Target, rubrerythrin from Thermotogaceae: MVSLGDLLSIALKIEASGYEFYSNLSRQHSDSLQKFFSDLAEQERQHQEIFRKLIEDDKKKNASLSNWIEEETAGYLKSLADVSIFPNIEKMKTNMTSQDALNFAIGVEKDSIIFYSELIPYIEEEKQIIKEIIAEEKRHLMDLLSIKL

Starting design, an 83-residue minibinder: MKKIDKRLEEFKKLSKQYKGEGMSFIKAVDLITIFLEAADTEEERDEARKIWREVFDENEGDDDKMYKELVEKLEEFKKRVKQ

This is the structural model for those sequences.
């Protein structure tokens, strides 16, 4: 059985990894690219704070009601994280060209949108906050696919 | 550009398996990625980037409309490049 809190903790880990990744890319560039990656890193940091709050709120609610995830959905999301998201994050920590790094980041951002979108039905309050995170992740993908290194 | 045609046929088969509207943005990303990777010149790649940005900006908040327009624009682009 996988709880909403378990999946929110995965989301927090994804955002924390994104913060570290974009912070490192920002330090590798100057001028407009430095600002571009620094802005992405700051947005990832803000998303971490949102997921921390949601995890805390979920713990308070679990005192009276269990918020369990439908079994097929939980299996899919665990597989997406374990098979795609986290392995790509690990590859992004290795020495690679900035273009290769962007390609892996695009994959993680795409999978993050899928992951977060599947959480929305299980969020009783604050669905709009998750939708705003998703909208920001879509703008990240628009920018990452448009940028020239 | 026979490589792009095979990839597009494969994409079309996979995209038919999706039900519901929640996957339109993901399909759009996959589609533009195919074109960016298949581009032979930086000029072609820049044109694909421009199409992607314009279609996204014009349709922010409506993924189904964005995907539909992206398909149309990229098909037109493919025709121009092959001529």
């Amino acid at each position: 059985m996988v709880s909403l809190g378990d999946l929110l903790s995965i989301a927090l880990k994804i955002e924390a990894s994104g913060y570290e990744f974009y912070s490192n890319l920002s330090r590798q560039h100057s001028d407009s690219l430095q600002k571009f990656f620094s802005d992405l890193a700051e947005q990832e940091r803000q998303h971490q704070e949102i997921f921390r709050k949601l995890i805390e709120d979920d713990k308070k609610k679990n005192a009276s009601l269990s918020n369990w995830i439908e079994e097929e959905t939980a299996g899919y999301l665990k597989s997406l994280a374990d098979v795609s998201i986290f392995p790509n994050i690990e590859k992004m920590k290795t020495n690679m060209t900035s273009q290769d790094a962007l390609n892996f980041a695009i994959g993680v951002e795409k999978d993050s949108i899928i992951f977060y979108s599947e959480l929305i039905p299980y969020i009783e309050e604050e669905k709009q906050i998750i939708k705003e995170i998703i909208a920001e992740e879509k703008r990240h993908l628009m920018d990452l696919l448009s940028i020239k290194l | 550009m026979k490589k792009i045609d095979k990839r597009l046929e494969e994409f079309k088969k996979l995209s038919k398996q999706y039900k519901g509207e929640g996957m339109s943005f993901i399909k759009a990303v996959d589609l533009i990625t195919i074109f960016l990777e298949a581009a032979d010149t930086e000029e072609e790649r820049d044109e694909a980037r421009k199409i992607w940005r314009e279609v996204f900006d014009e349709n922010e908040g409506d993924d189904d409309k964005m995907y539909k327009e992206l398909v149309e624009k990229l098909e037109e682009f493919k025709k121009r490049v092959k001529q």

The site is a mostly helical surface where the target's hydrophobic Ile113, Ile114, Leu141, Met142 and Leu145 lie among the positively charged Lys110, Lys138, Arg139 and Lys148. The binder meets it mainly with helices 2 and 3. Below, residues numbered above 100 belong to the target and all others to the binder. Every structure and binding effect described comes from computation, not experiment.

## Mutant 1: F25D/D46Q

Phe25, on helix 2, packs against the target's Ile113, Lys138 and Leu141, while Asp46, on helix 3, forms a salt bridge with Lys148. The mutant is far less likely to bind, by the model. No reliable pose emerges. Placing a carboxylate against hydrophobic side chains is probably costly, and Gln46 lacks the charge for a salt bridge.

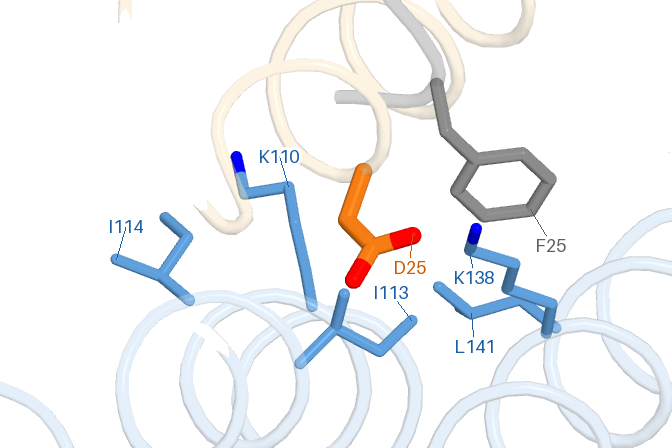
F25D laid onto the earlier pose near Ile113, Lys138 and Leu141, with the old side chain gray, the new one orange and target residues blue. The close-ups each come from a single predicted structure, whose polar contacts are dashed; only those that persist from model to model count as bonds in the text.

## Mutant 2: I26Q/D46A

Ile26, on helix 2, rests on the target's Lys110, Ile113 and Ile114; Asp46 pairs with Lys148. Predicted binding is reduced. Gln26 hydrogen-bonds to the Lys110 backbone but leaves Ile113, and Ala46 makes no lasting contact. One new hydrogen bond apparently cannot repay the lost packing and charge pair.

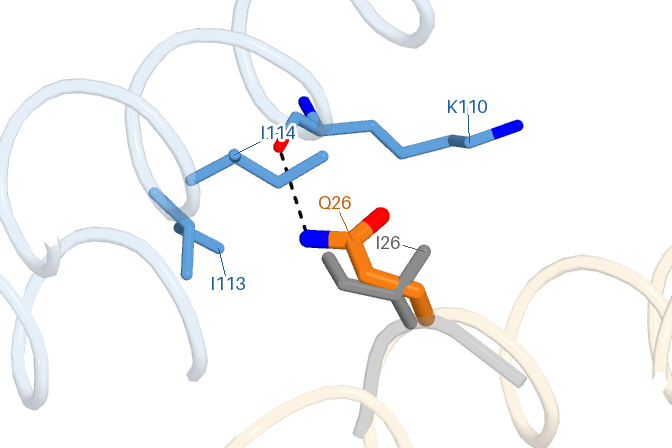
I26Q beside the target's Lys110, Ile113 and Ile114.

## Mutant 3: F25E/I26F

These neighbors together cover the target's Ile113, with Phe25 also reaching Leu141 and Ile26 reaching Ile114. The swaps are predicted to weaken binding severely. The model cannot place the binder with confidence. An acid at 25 again seems unsuitable, and the larger ring at 26 may add crowding.

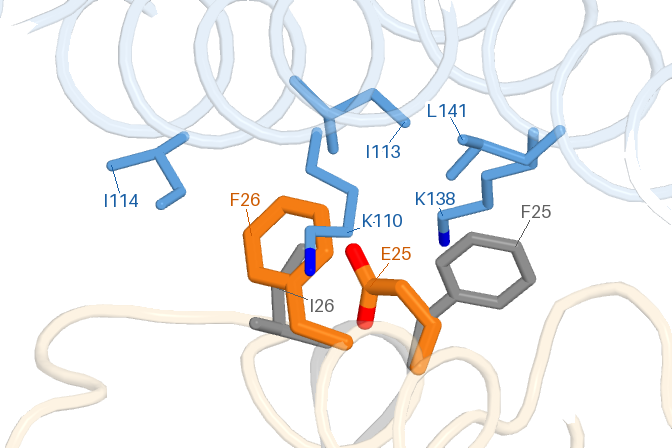
F25E/I26F near the target's Ile113, Ile114 and Leu141.

## Mutant 4: F25L/R53K

Phe25 sits against the target's Ile113, Lys138 and Leu141, and Arg53, on helix 3, against Met142. This mutant is expected to be a weaker binder. Lys53 keeps its contact, but Leu25 misses Leu141, and Ile26 slips off Ile113. Leucine may be too small to replace the ring.

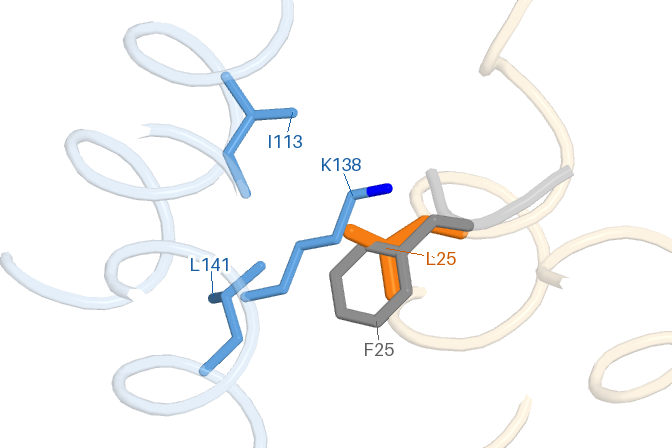
F25L with the target's Ile113, Lys138 and Leu141.

## Mutant 5: F25Q/R49L

The Phe25 ring is replaced along with Arg49, a helix 3 residue that lies against the target's Ser146 and the like-charged Lys148. Predicted binding is reduced. The pose shifts: Gln25 touches Ile134 and Lys138, Leu49 touches Leu145, and Trp52 loses its hydrogen bond to the Met142 backbone. The ring may help hold the binder in register.

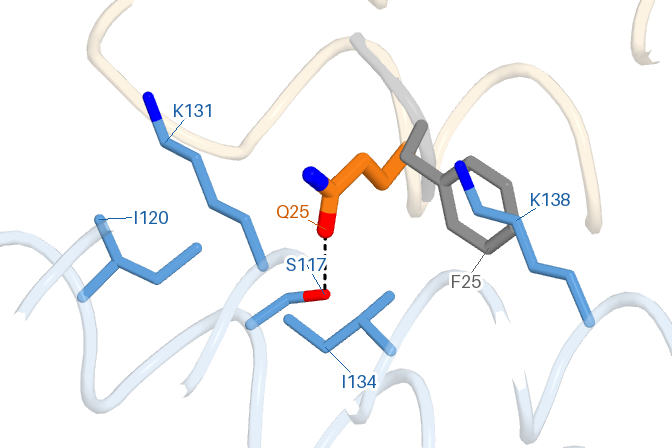
F25Q, with the old binder laid onto the new pose, near the target's Ile134 and Lys138.

## Mutant 6: G22N/T33Q

Gly22, in the loop before helix 2, has no steady target contact, and Thr33, within that helix, only grazes Leu145. Predicted binding is improved. Asn22 packs against the target's Ile113 and Lys138 and hydrogen-bonds to Ser117 and Lys138, while Gln33 hydrogen-bonds to Lys110. Both amides find polar partners from underused positions, so either could explain the gain. This becomes the best design so far, and both swaps carry forward.

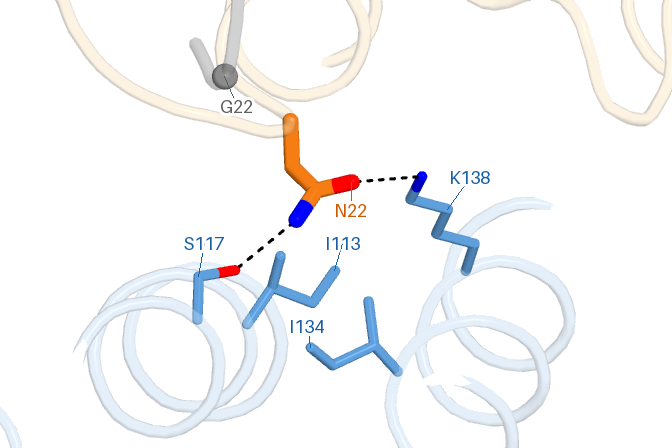
G22N among the target's Ile113, Ser117 and Lys138.

## Mutant 7: F25Y/W52Y

Phe25 covers the target's Ile113 and Leu141. Trp52, on helix 3, packs against Met142 and Leu145 and hydrogen-bonds to the Met142 backbone. Compared with mutant 6, this one is less likely to bind, by the model. The tyrosines form backbone hydrogen bonds, Tyr25 to Lys138 and Tyr52 to Leu145, but Tyr25 leaves Ile113 and the bond to Met142 disappears. Ring shape seems to matter beyond aromatic character.

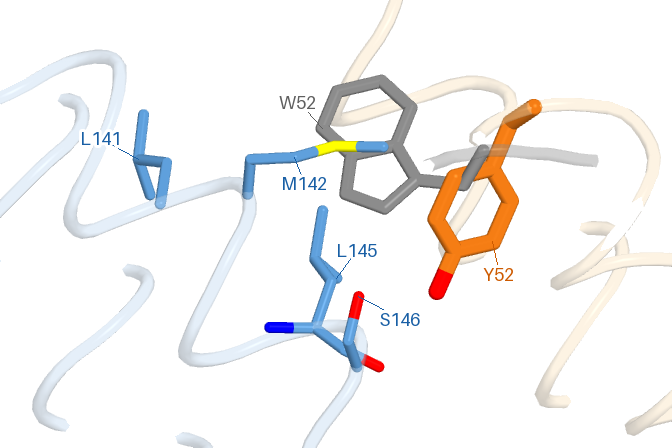
W52Y beside the target's Leu141, Met142 and Leu145.

## Mutant 8: I32L/W52Y

Ile32, on helix 2, brushes the target's Leu145, which Trp52 covers along with Met142. The pair is predicted to weaken binding. Leu32 now packs against Leu145, and Tyr52 keeps the packing but not the hydrogen bond to Met142. Both Tyr52 mutants lack that bond, suggesting that the indole NH is useful.

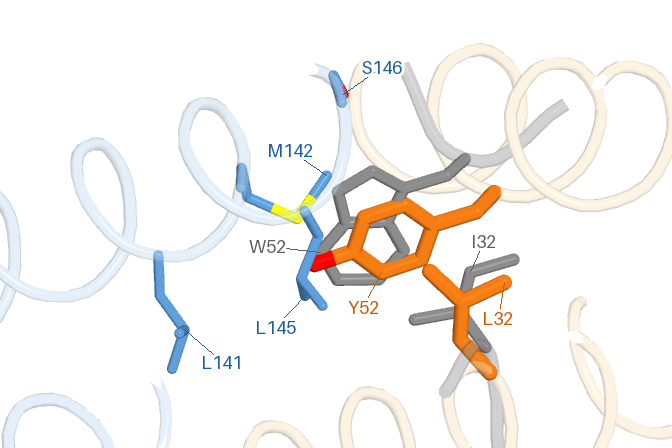
I32L/W52Y near the target's Met142 and Leu145.

## Mutant 9: I32T/R53A

Ile32 scarcely reaches the target's Leu145. In the best design so far, Arg53 lies against Met142 and forms a salt bridge with Asp143. Predicted binding is essentially unchanged. Thr32 packs against Leu145, while Ala53 loses the bridge and only grazes the target. Arg53 looks dispensable, unless Thr32 compensates. Neither swap is kept.

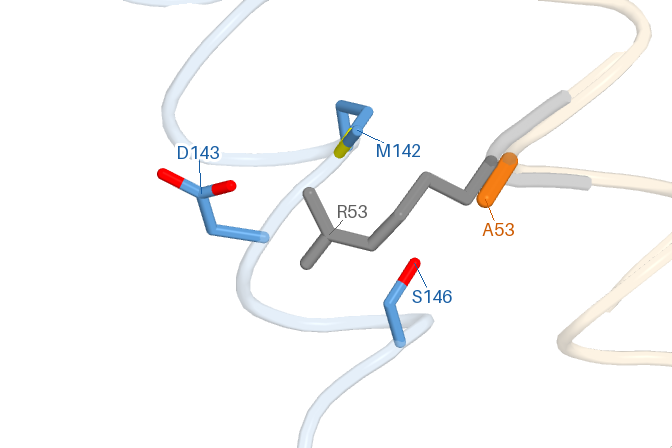
R53A near the target's Met142, Asp143 and Ser146.

## Mutant 10: V29W/D63Y

Val29, on helix 2, contacts the target's Lys110 and Leu145; Asp63, on helix 4, pairs with Lys138. The mutant is expected to be a much weaker binder. Trp29 additionally reaches Ile106 and Leu141, but Gln33 loses its hydrogen bond to Lys110, and Tyr63 merely packs against Lys138. The bulk probably disturbs neighboring contacts, on top of the lost salt bridge.

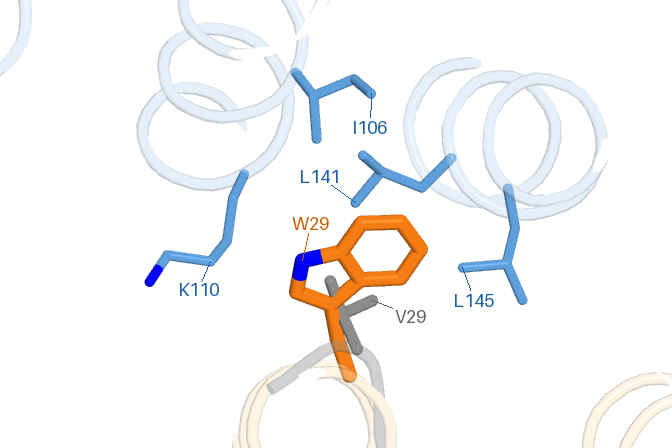
V29W among the target's Ile106, Lys110, Leu141 and Leu145.

## Mutant 11: K6E/E69K

Neither Lys6, on helix 1, nor Glu69, on helix 4, has a steady target contact. The model finds this mutant about as likely to bind as mutant 6. The new residues also stay clear of the target, and the charge reversals cancel overall, which probably explains the indifference. They are not kept.

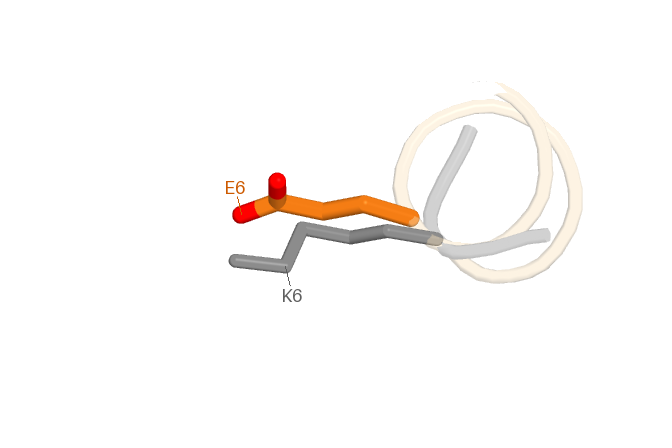
K6E, with no target residue close enough to draw.

## Mutant 12: M23E/E42F

Met23, on helix 2, lightly touches the target's Ile114, and Glu42, on helix 3, now forms a salt bridge with Lys148. Predicted binding is reduced. Glu23 makes no steady contact, and Phe42 packs against Lys148 without pairing with its charge. That lysine may prefer an acidic partner.

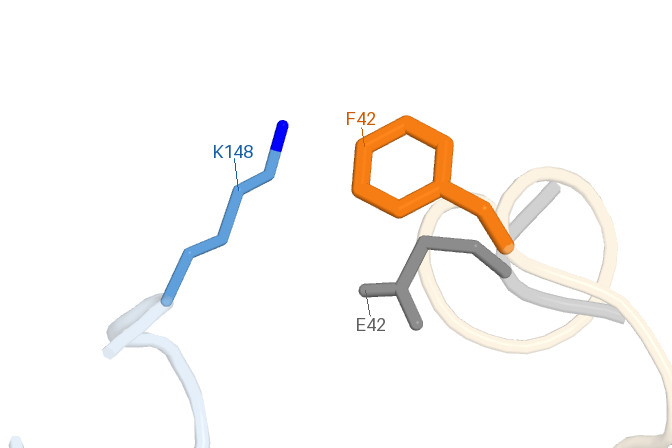
E42F beside the target's Lys148.

## Mutant 13: R53V/E60Q

Arg53 pairs with the target's Asp143, and Glu60, in the loop after helix 3, with Arg139. The swaps leave predicted binding about the same. Val53 only skims Met142 and Ser146, and Gln60 makes no steady contact. Both salt bridges are gone, so neither seems to contribute much. Mutant 6 remains the best design so far.

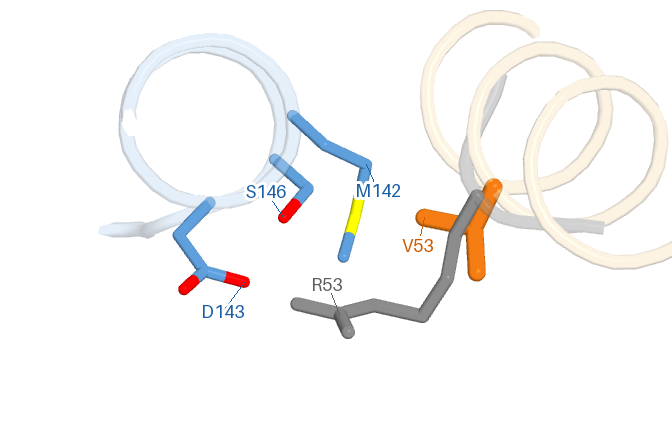
R53V near the target's Met142, Asp143 and Ser146.

## Mutant 14: R49S/F56D

Arg49 touches the target's Ser146 and Lys148; Phe56, on helix 3, spans Lys138, Arg139 and Met142. The result is less likely to bind, by the model. Ser49 loses contact. Asp56 takes over the Arg139 salt bridge from Glu60 but sits near the like-charged Asp143. Repulsion and reduced packing are plausible causes.

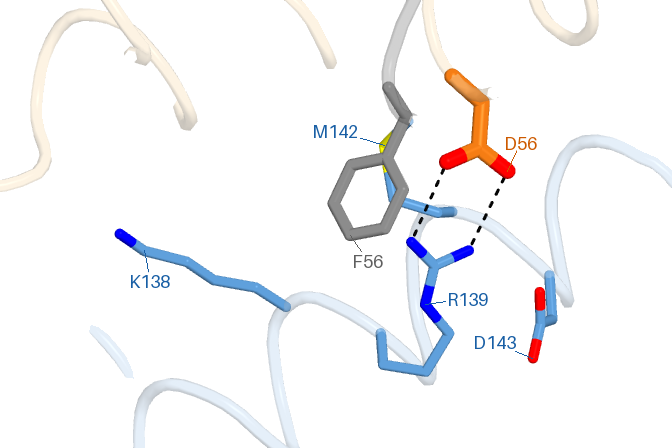
F56D among the target's Lys138, Arg139, Met142 and Asp143.

## Mutant 15: E60A/D63F

Glu60 and Asp63 form salt bridges with the target's Arg139 and Lys138, respectively. These swaps are predicted to weaken binding. Ala60 has no steady partner, and Phe63 packs against Lys138 as Phe56 loses that contact. Since mutant 13 tolerates losing the Glu60 bridge, replacing Asp63 is the likelier cause.

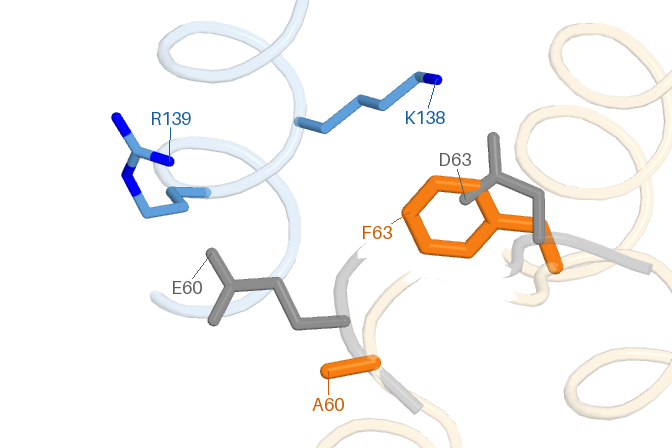
E60A/D63F beside the target's Lys138 and Arg139.

## Mutant 16: D57Q/E60W

Asp57, on helix 3, just brushes the target's Met142, and Glu60 pairs with Arg139. This mutant is expected to be a stronger binder. Gln57 remains marginal, whereas Trp60 lies against Ala135, Lys138 and Arg139. A broad ring suits the long aliphatic stems of lysine and arginine, although removing the Asp57 charge may also help. Both swaps carry forward in the new best design so far.

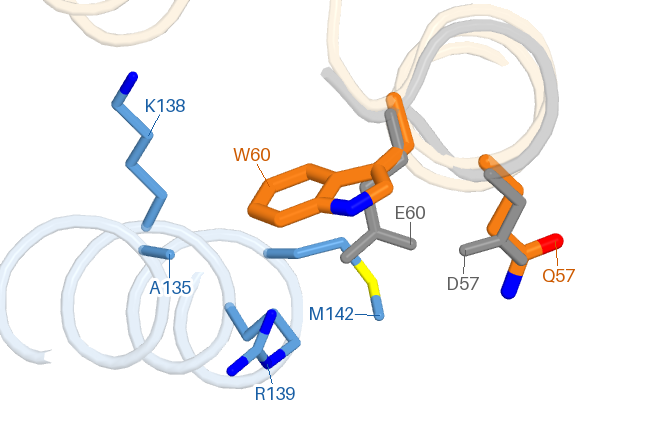
D57Q/E60W near the target's Ala135, Lys138, Arg139 and Met142.

## Mutant 17: I26L/R53A

Ile26 packs against the target's Lys110, Ile113 and Ile114, while Arg53 now only grazes Met142 and Ser146. Relative to mutant 16, predicted binding is reduced. Leu26 keeps the same partners and Ala53 stays marginal, so the contacts offer little explanation. R53A is tolerated in mutant 9, which points tentatively to side-chain shape at 26.

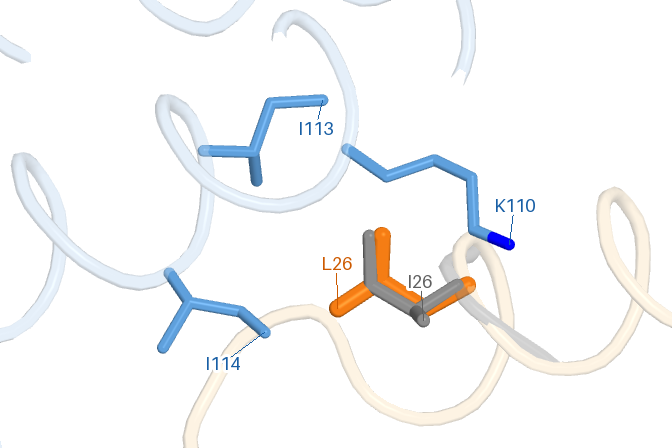
I26L against the target's Lys110, Ile113 and Ile114.

## Mutant 18: D46W/W52V

Asp46 pairs with the target's Lys148, and Trp52 covers Met142 and Leu145. Predicted binding is sharply reduced. Trp46 finds no steady contact, Val52 barely reaches Ser146, and Glu42 also loses its bridge to Lys148. Helix 3 probably suffers from losing both hydrophobic packing and charge pairing.

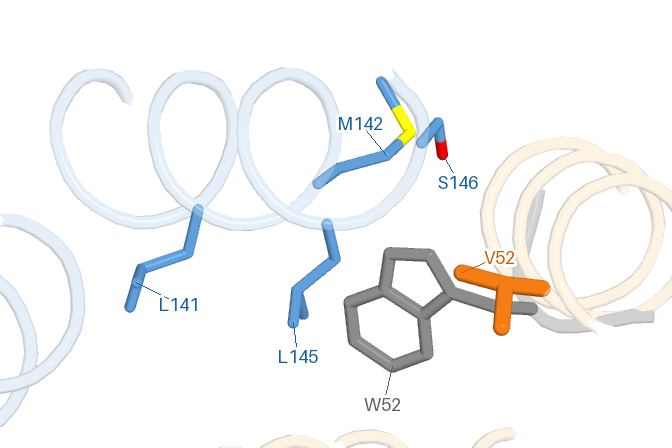
W52V near the target's Met142, Leu145 and Ser146.

## The final design

The best design overall is mutant 16, which carries G22N/T33Q/D57Q/E60W. It has a confidently modelled interface and is predicted to bind more strongly than the starting design.

Final sequence: MKKIDKRLEEFKKLSKQYKGENMSFIKAVDLIQIFLEAADTEEERDEARKIWREVFQENWGDDDKMYKELVEKLEEFKKRVKQ

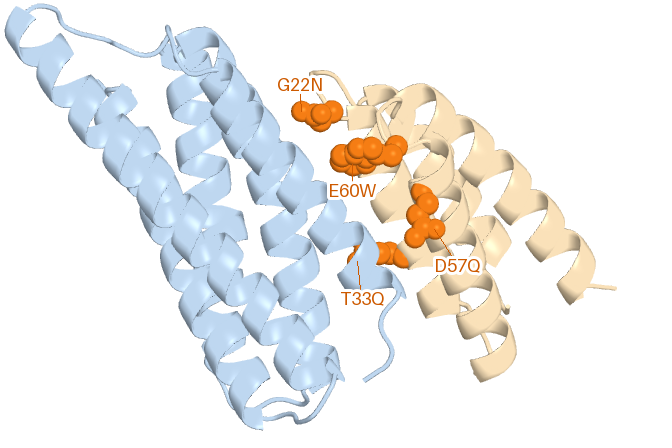
The final complex, with the target pale blue, the binder pale orange and side chains that differ from the start as orange spheres.

Swaps are always paired here, so lessons about single positions are inferences. The predictions favor a hydrophobic center: Phe25 and Ile26 over the target's Ile113, compact Val29 against Leu145, and Trp52 and Phe56 around Met142, with Trp52 hydrogen-bonding to its backbone.

Around that center, they favor acids at 42 and 46 for the target's Lys148 and at 63 for Lys138, amides at 22 and 33 for Ser117, Lys138 and Lys110, and a large aromatic at 60 against Ala135, Lys138 and Arg139. Position 53 appears tolerant. They argue against acids at 25 or 56, bulk at 29, a smaller residue at 52, rings in place of the acids at 42, 46 and 63, and even conservative replacements at 25 and 26.